The target is a YdhG-like domain-containing protein from Gammaproteobacteria.

Target sequence: MQPELQTRFNSYPPQAQQQLEAIRQLILTVAAEQALGYVEESIKWGEASFLVKGGTAIRIDWKAKDPEFVKLFFHCQTRLVETFREIYPAELRYEGNRAVLVPLTANIQHLPLAHCILLAMRYHQLKHLPLLGASPGDH

Starting minibinder: SSNEGLTPEERRRKRRQIRRKIRQIRRKLRRIAKIARKLAFFKRILAKTTDPEIRKILKKIIEKLEDRMDALIQEIKDLLDDIEKLQ

Here is the predicted structure of the unmutated complex.
Amino acid sequence: MQPELQTRFNSYPPQAQQQLEAIRQLILTVAAEQALGYVEESIKWGEASFLVKGGTAIRIDWKAKDPEFVKLFFHCQTRLVETFREIYPAELRYEGNRAVLVPLTANIQHLPLAHCILLAMRYHQLKHLPLLGASPGDH
Amino acid sequence: SSNEGLTPEERRRKRRQIRRKIRQIRRKLRRIAKIARKLAFFKRILAKTTDPEIRKILKKIIEKLEDRMDALIQEIKDLLDDIEKLQ
Repeated sequence: MQPELQTRFNSYPPQAQQQLEAIRQLILTVAAEQALGYVEESIKWGEASFLVKGGTAIRIDWKAKDPEFVKLFFHCQTRLVETFREIYPAELRYEGNRAVLVPLTANIQHLPLAHCILLAMRYHQLKHLPLLGASPGDH
Repeated sequence: SSNEGLTPEERRRKRRQIRRKIRQIRRKLRRIAKIARKLAFFKRILAKTTDPEIRKILKKIIEKLEDRMDALIQEIKDLLDDIEKLQ
């Protein structure tokens, strides 16, 4: 982990830090399991950013304005959050066209975040397909 | 150095892409300026209002405007990151 990224993670409240680290591990696990290659980890605008070749960046942060959640951010001009709303209308919480909200207390293994992460990491391959290649009935 | 090895046509395409994203950022900044003026207006009214039901309405309006401003700021950050990748 880069020193700047480690410093950012150390600055979070303990519950947010634990949840963000769990999401970071899920991002790394999805990339490894799907053989997507090296995950570039960085800080962009104070947010942890994760990028694989062929994908679009996933960013994660905790915002003091919404202290009960951590958030995953996806590029606002992609169809990612729009697609997630369609396939996971009840399973995830959303904010605008960019964010998935995860309660600090949620068990992320019970949320379909792995699939959301995979869609972002394969975005350029999938971007021309209906629902990025997902089926509404295949949750 | 990210432009090294690009054909003239590829450089022109990147410049057009950058210009489009700058135009999008400028439009979003103008919208932020309009929202900031509306926020200032409604916050002044809220400061002078004592009726609890009217205050509740004003706070809801202010919250929605703040949320819209935050969303525009995040969209601008995405566009700035796109420009950085193109350079």

All structures and binding effects here are computational predictions, with no experimental measurements behind them.

## Variant 1: position 78

D78→W, in the binder's second helix, was predicted to improve binding greatly. The starting design had no reliable placement, whereas the tryptophan settled against target A57, R59, F73, F74, H75 and C76. A broad aromatic ring probably suited this partly nonpolar patch better than a small carboxylate. The substitution was carried forward.

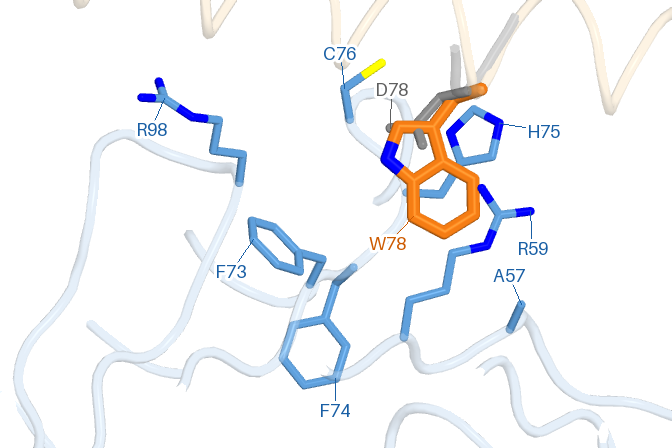
D78→W, with the old side chain gray, the new one orange, and target residues including R59, F73, F74 and H75 blue. Only one of the repeated predictions is pictured each time, with dashes for its possible hydrogen bonds; the text follows the consensus of the predictions, so the two can differ.

## Variant 2: positions 74, 77, 78

With Q74→M/K77→I/W78→H, computed binding went down sharply. Binder Q74 had rested against target F73 and R98, and binder K77 against target W45, but the variant could not be placed reliably. Histidine may have been too small to replace the tryptophan, though its effect was not isolated.

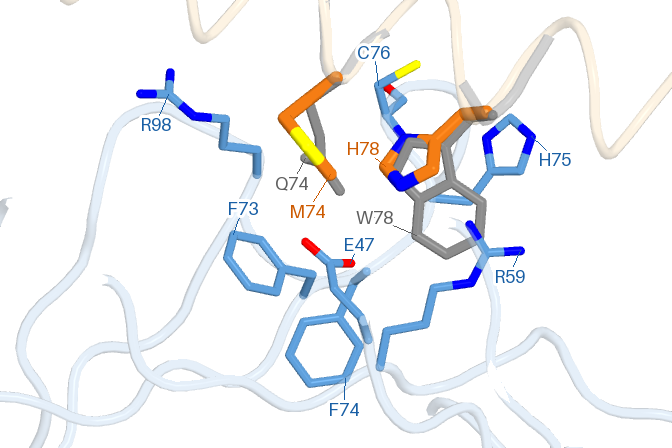
W78→H and Q74→M laid onto the earlier pose, near target F73, H75 and R98.

## Variant 3: positions 71, 77, 79

A71→M/K77→I/L79→Y was predicted to impair binding severely. These binder positions had met target R98, W45 and, faintly, Q77, respectively. No convincing complex remained to show which substitution was responsible.

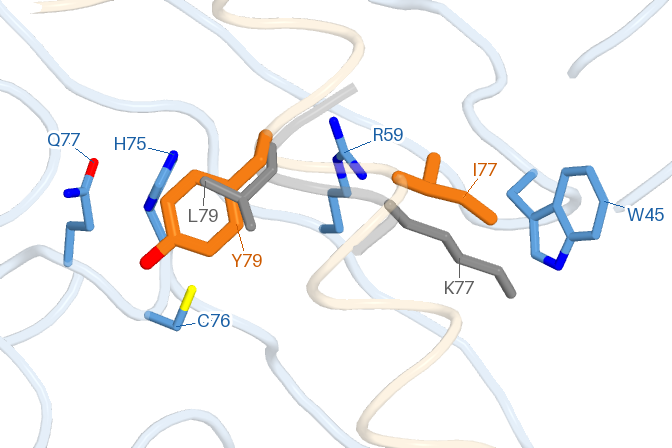
K77→I and L79→Y, with target W45, C76 and Q77.

## Variant 4: positions 1, 69, 71

Computed binding fell steeply with S1→G/M69→A/A71→W. Of the original binder residues, only A71 had a steady contact, with target R98. The variant's placement was uncertain, so the loss could not be assigned to the tryptophan or to either change away from the interface.

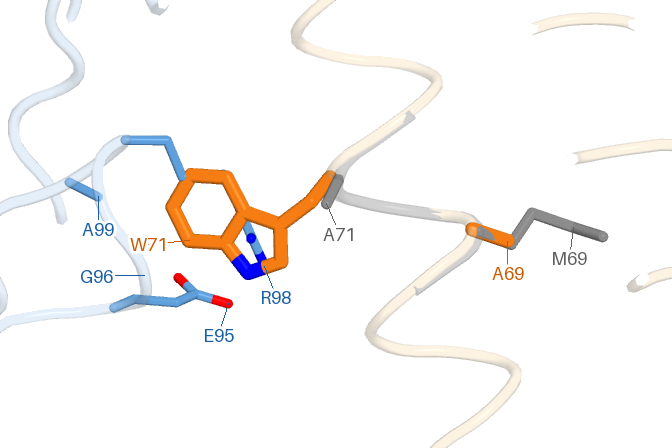
A71→W and M69→A laid onto the earlier pose, with target E95, G96 and R98.

## Variant 5: positions 67, 70, 82

D67→P/D70→P/D82→Y sent computed binding far down, leaving no dependable pose. Binder D67 and D70 had formed salt bridges with target R98 and K65, respectively, and binder D82 had hydrogen-bonded to target H75. Proline lacks the backbone NH that a helix relies on, so two of them may also have distorted the second helix.

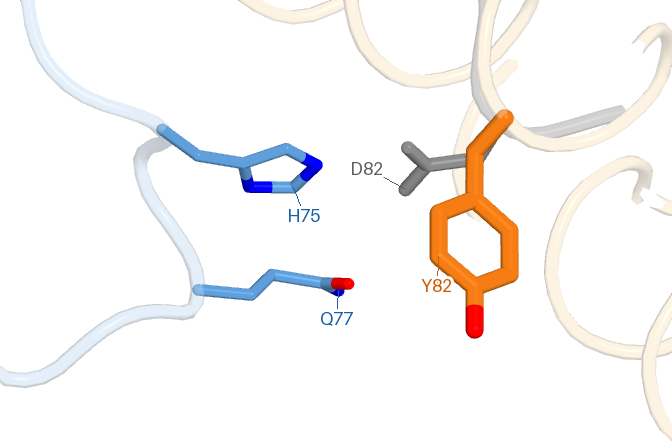
D82→Y laid onto the earlier pose, beside target H75 and Q77.

## Variant 6: positions 66, 67, 77

E66→D/D67→W/K77→M was predicted to impair binding heavily, and the docking became uncertain. Binder E66 had no regular partner, D67 had paired with target R98 despite the nearby negative charge of target E95, and binder K77 had leaned on target W45. Losing either contact could have contributed.

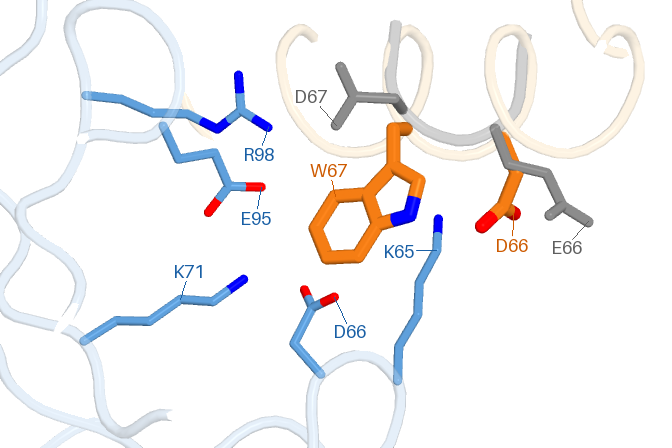
D67→W and E66→D laid onto the earlier pose, near target K65, E95 and R98.

## Variant 7: positions 67, 74, 77

Computed binding went up with D67→S/Q74→Y/K77→R. The tyrosine kept glutamine's contacts with target F73 and R98, added packing against E47, and hydrogen-bonded to E47 and K63. The arginine lay against target W45, as lysine had.

The serine gave up the salt bridge to target R98, while binder A71 and W78 lost their packing against target R98 and F73, respectively. The tyrosine's ring and hydroxyl may have outweighed these losses, but it was not tested alone. All three substitutions joined W78 in the best design so far.

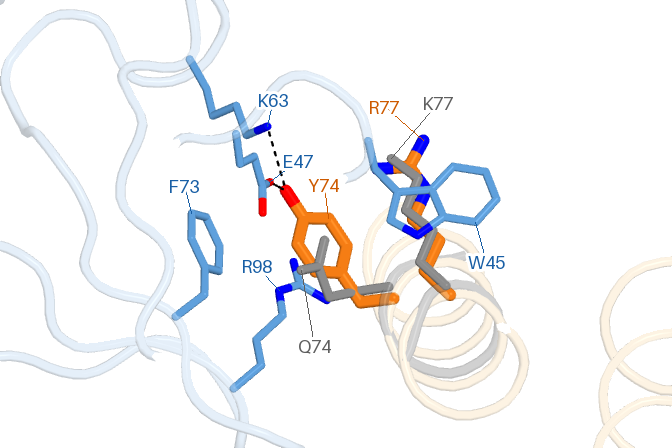
Q74→Y and K77→R, with target W45, E47, K63, F73 and R98.

## Variant 8: positions 45, 77, 78

I45→L/R77→K/W78→D was predicted to impair binding greatly. Binder position 45 had no steady contact before or after, and the lysine still reached target W45. The aspartate retained target H75 and C76 and hydrogen-bonded to the C76 backbone, but lost A57, R59 and F74. That shrunken footprint was the likeliest cause.

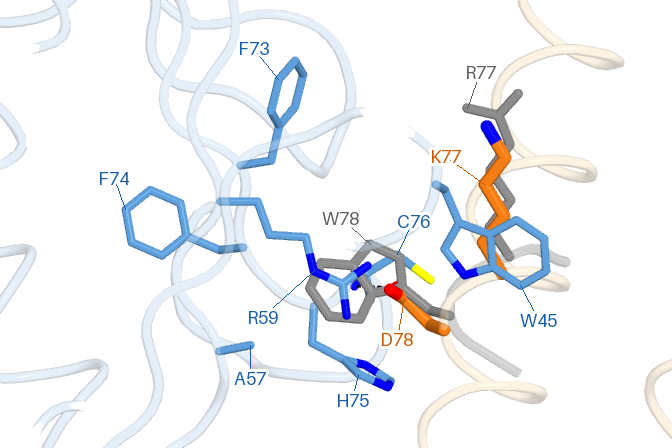
W78→D and R77→K, with target W45, R59, F74 and C76.

## Variant 9: position 78

W78→N alone drove computed binding far down. The tryptophan had spanned target A57, R59, F74, H75 and C76, and without it the binder found no trustworthy position. Since asparagine is neutral, the trouble with aspartate here probably went beyond charge to the missing ring surface.

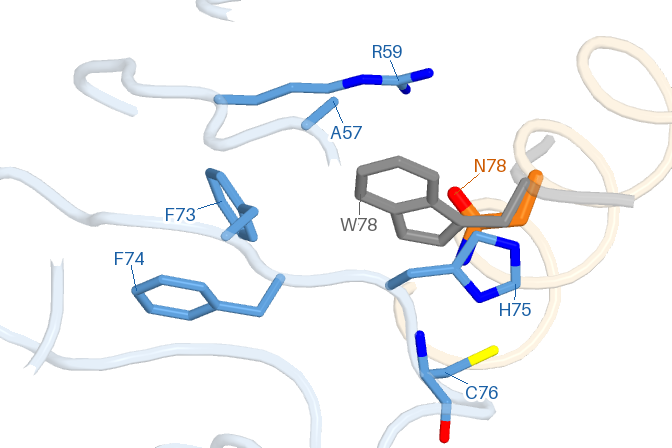
W78→N, with target A57, R59, F74 and H75.

## Variant 10: positions 77, 78, 85

With R77→K/W78→D/K85→A, computed binding dropped sharply. The lysine stayed on target W45, and the alanine lost only a glancing contact with target L51. The aspartate gained a salt bridge to target R98 and a hydrogen bond to the C76 backbone, yet these apparently could not replace the tryptophan's packing. Binder Y74 also came away from target F73.

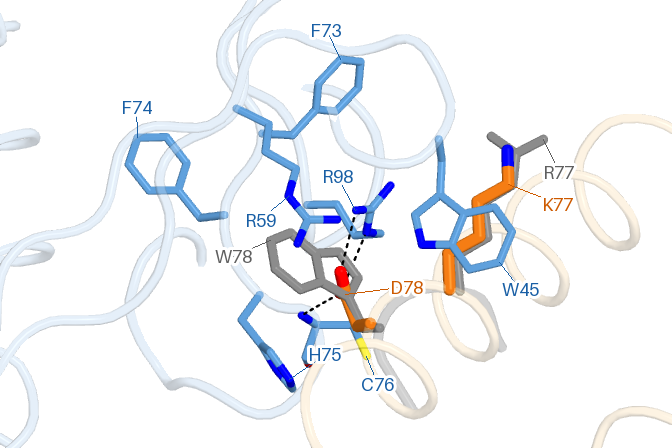
W78→D and R77→K, with target W45, C76 and R98.

## Variant 11: positions 71, 74, 81

A71→E/Y74→R/D81→L was predicted to impair binding severely, with no credible pose. Binder A71 had only grazed target R98, but Y74 had hydrogen-bonded to target E47 and K63. Binder D81 had made a hydrogen bond to target W45 and a salt bridge to R59, neither of which a leucine side chain can supply.

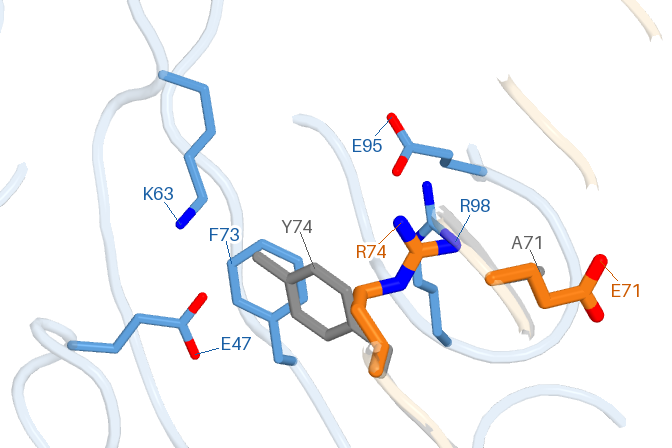
Y74→R and A71→E laid onto the earlier pose, near target E47, K63 and R98.

## Variant 12: positions 70, 75, 77

Computed binding went far down with D70→E/E75→K/R77→Q. The glutamate kept the salt bridge to target K65 but lost a backbone hydrogen bond with R98. The lysine only brushed target C76, where its predecessor had packed, and the glutamine stayed on target W45.

The binder also shifted, breaking hydrogen bonds from its Q24 to target Q77 and from its Y74 to target E47 and K63. That movement may explain the size of the loss.

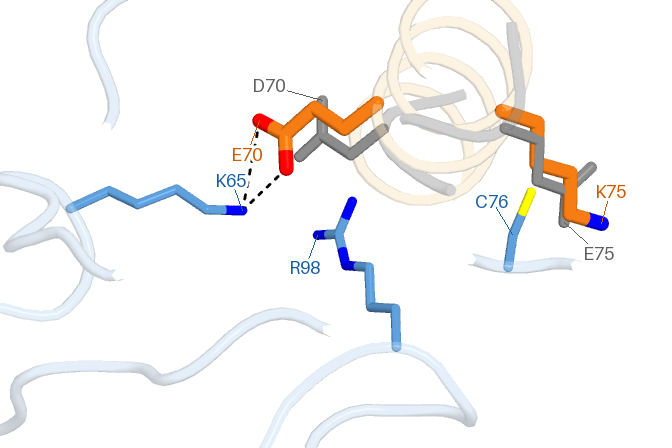
D70→E and E75→K, with target K65, C76 and R98.

## Variant 13: positions 71, 84, 85

A71→S/E84→A/K85→I left computed binding about the same. Marginal contacts with target R98, K44 and L51 disappeared, suggesting they had contributed little. Binder W78 regained target F73, while binder Y74 lost its hydrogen bond to target K63. The substitutions were not kept.

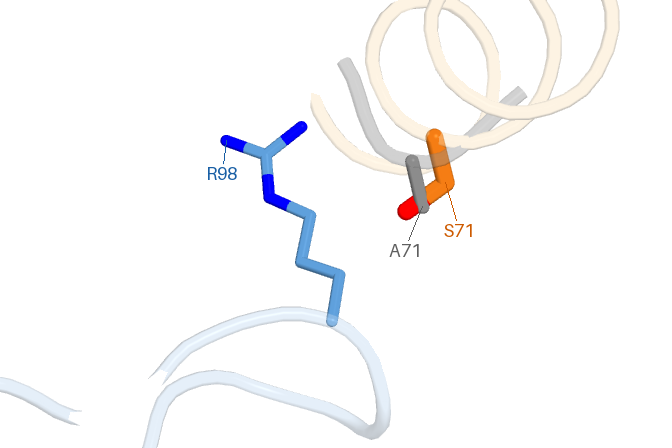
A71→S, beside target R98.

## Variant 14: positions 67, 71, 74

S67→D/A71→W/Y74→D was predicted to improve binding. Where alanine had just skimmed target R98, the tryptophan covered E95, G96 and R98. Binder D67 and D74 formed salt bridges with target K65 and R98, respectively, and binder W78 recovered target F73.

These gains apparently outweighed losing the tyrosine's hydrogen bonds and putting a negative charge near target E47. A71→W had also been part of variant 4, so its value may depend on the accompanying residues. This became the best design so far.

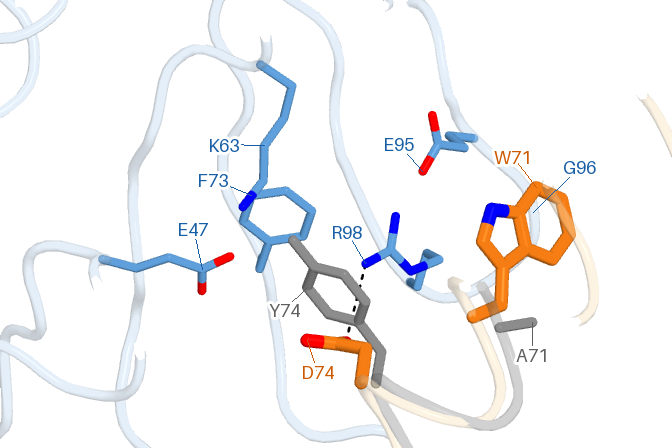
Y74→D and A71→W, with target E47, E95, G96 and R98.

## Variant 15: positions 71, 77, 82

Computed binding fell heavily with W71→M/R77→V/D82→H, and the placement became unreliable. The substitutions removed the ring lying on target E95, G96 and R98, the long side chain on W45, and the carboxylate bonded to H75. Their separate costs could not be resolved.

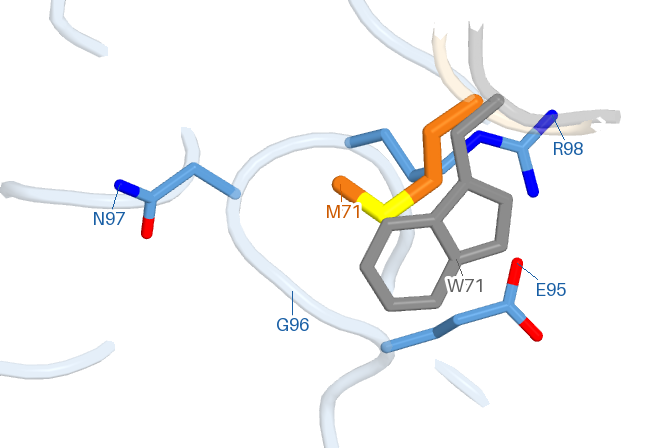
W71→M laid onto the earlier pose, near target E95, G96 and R98.

## Variant 16: positions 71, 74, 77

W71→A/D74→E/R77→F was predicted to impair binding greatly. The binder moved, taking position 71 to target H75 and Q77, and position 74 from target R98 to L51, T56, A57 and H75. The phenylalanine made no lasting contact. Binder K21 and Q24 lost their hydrogen bonds to target Q77, and binder E75 left target C76. The glutamate's new hydrogen bonds apparently did not compensate.

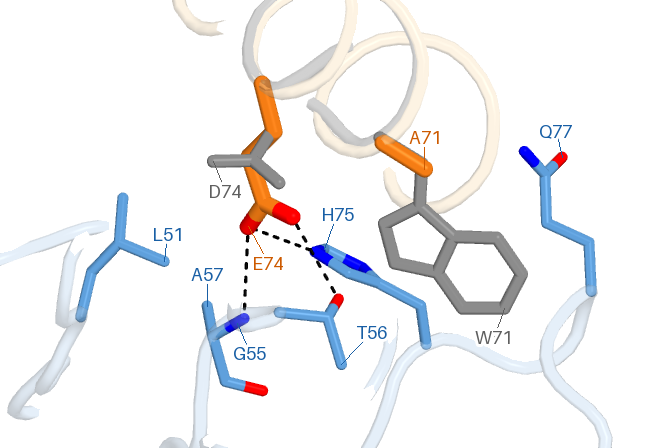
D74→E and W71→A, with the old binder laid onto the new pose, near target T56, A57, H75 and Q77.

## Variant 17: positions 31, 77, 82

With R31→Q/R77→Y/D82→E, computed binding went down steeply and no clear pose emerged. Binder R31 had no consistent partner, whereas R77 had lain on target W45 and D82 had bonded to target H75. Side-chain shape and reach may matter at those sites, but the contacts did not settle the cause.

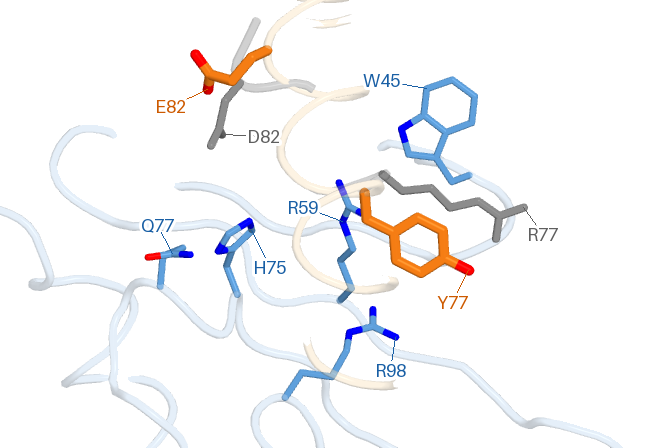
R77→Y and D82→E, with target W45, R59 and H75.

## What this target wants from a binder

The best design overall was variant 14, which differed from the start by A71→W/Q74→D/K77→R/D78→W and had a confidently modelled interface with far better predicted binding.

Final sequence: SSNEGLTPEERRRKRRQIRRKIRQIRRKLRRIAKIARKLAFFKRILAKTTDPEIRKILKKIIEKLEDRMDWLIDEIRWLLDDIEKLQ

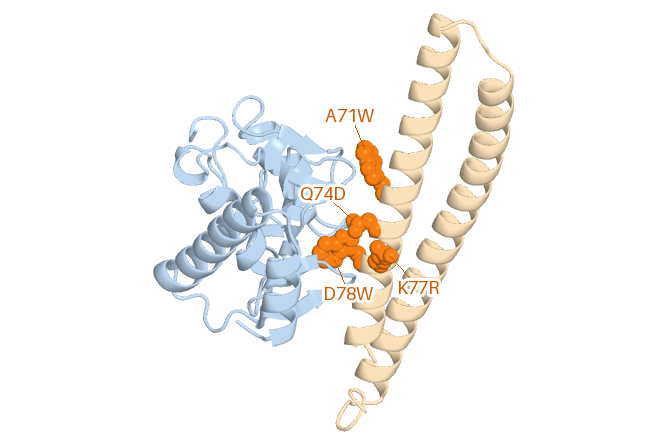
The final complex, with the target pale blue, the binder pale orange, and side chains that differ from the start as orange spheres.

Above all, the predictions favored tryptophan at binder position 78, against target A57, R59 and F73 through C76. This was the only position tested on its own. In combination, they favored a second tryptophan at 71 over target E95, G96 and R98, with aspartate at 74 pairing with R98. At binder position 77, they favored a long, flexible arginine or lysine along target W45.

Around that core, the favored design placed aspartates at 67 and 70 for target K65, at 81 for target R59 and W45, and at 82 for target H75. Binder E75 and L80 rested on target C76 and W45, respectively, while K21 and Q24 from the binder's first helix hydrogen-bonded to target Q77. Binder positions 84 and 85 appeared tolerant of change.

The predictions argued against small polar residues at binder position 78. From combined substitutions only, they also disfavored prolines in the second helix, hydrophobic or aromatic residues at 77, and replacing the aspartates at 70, 81 or 82.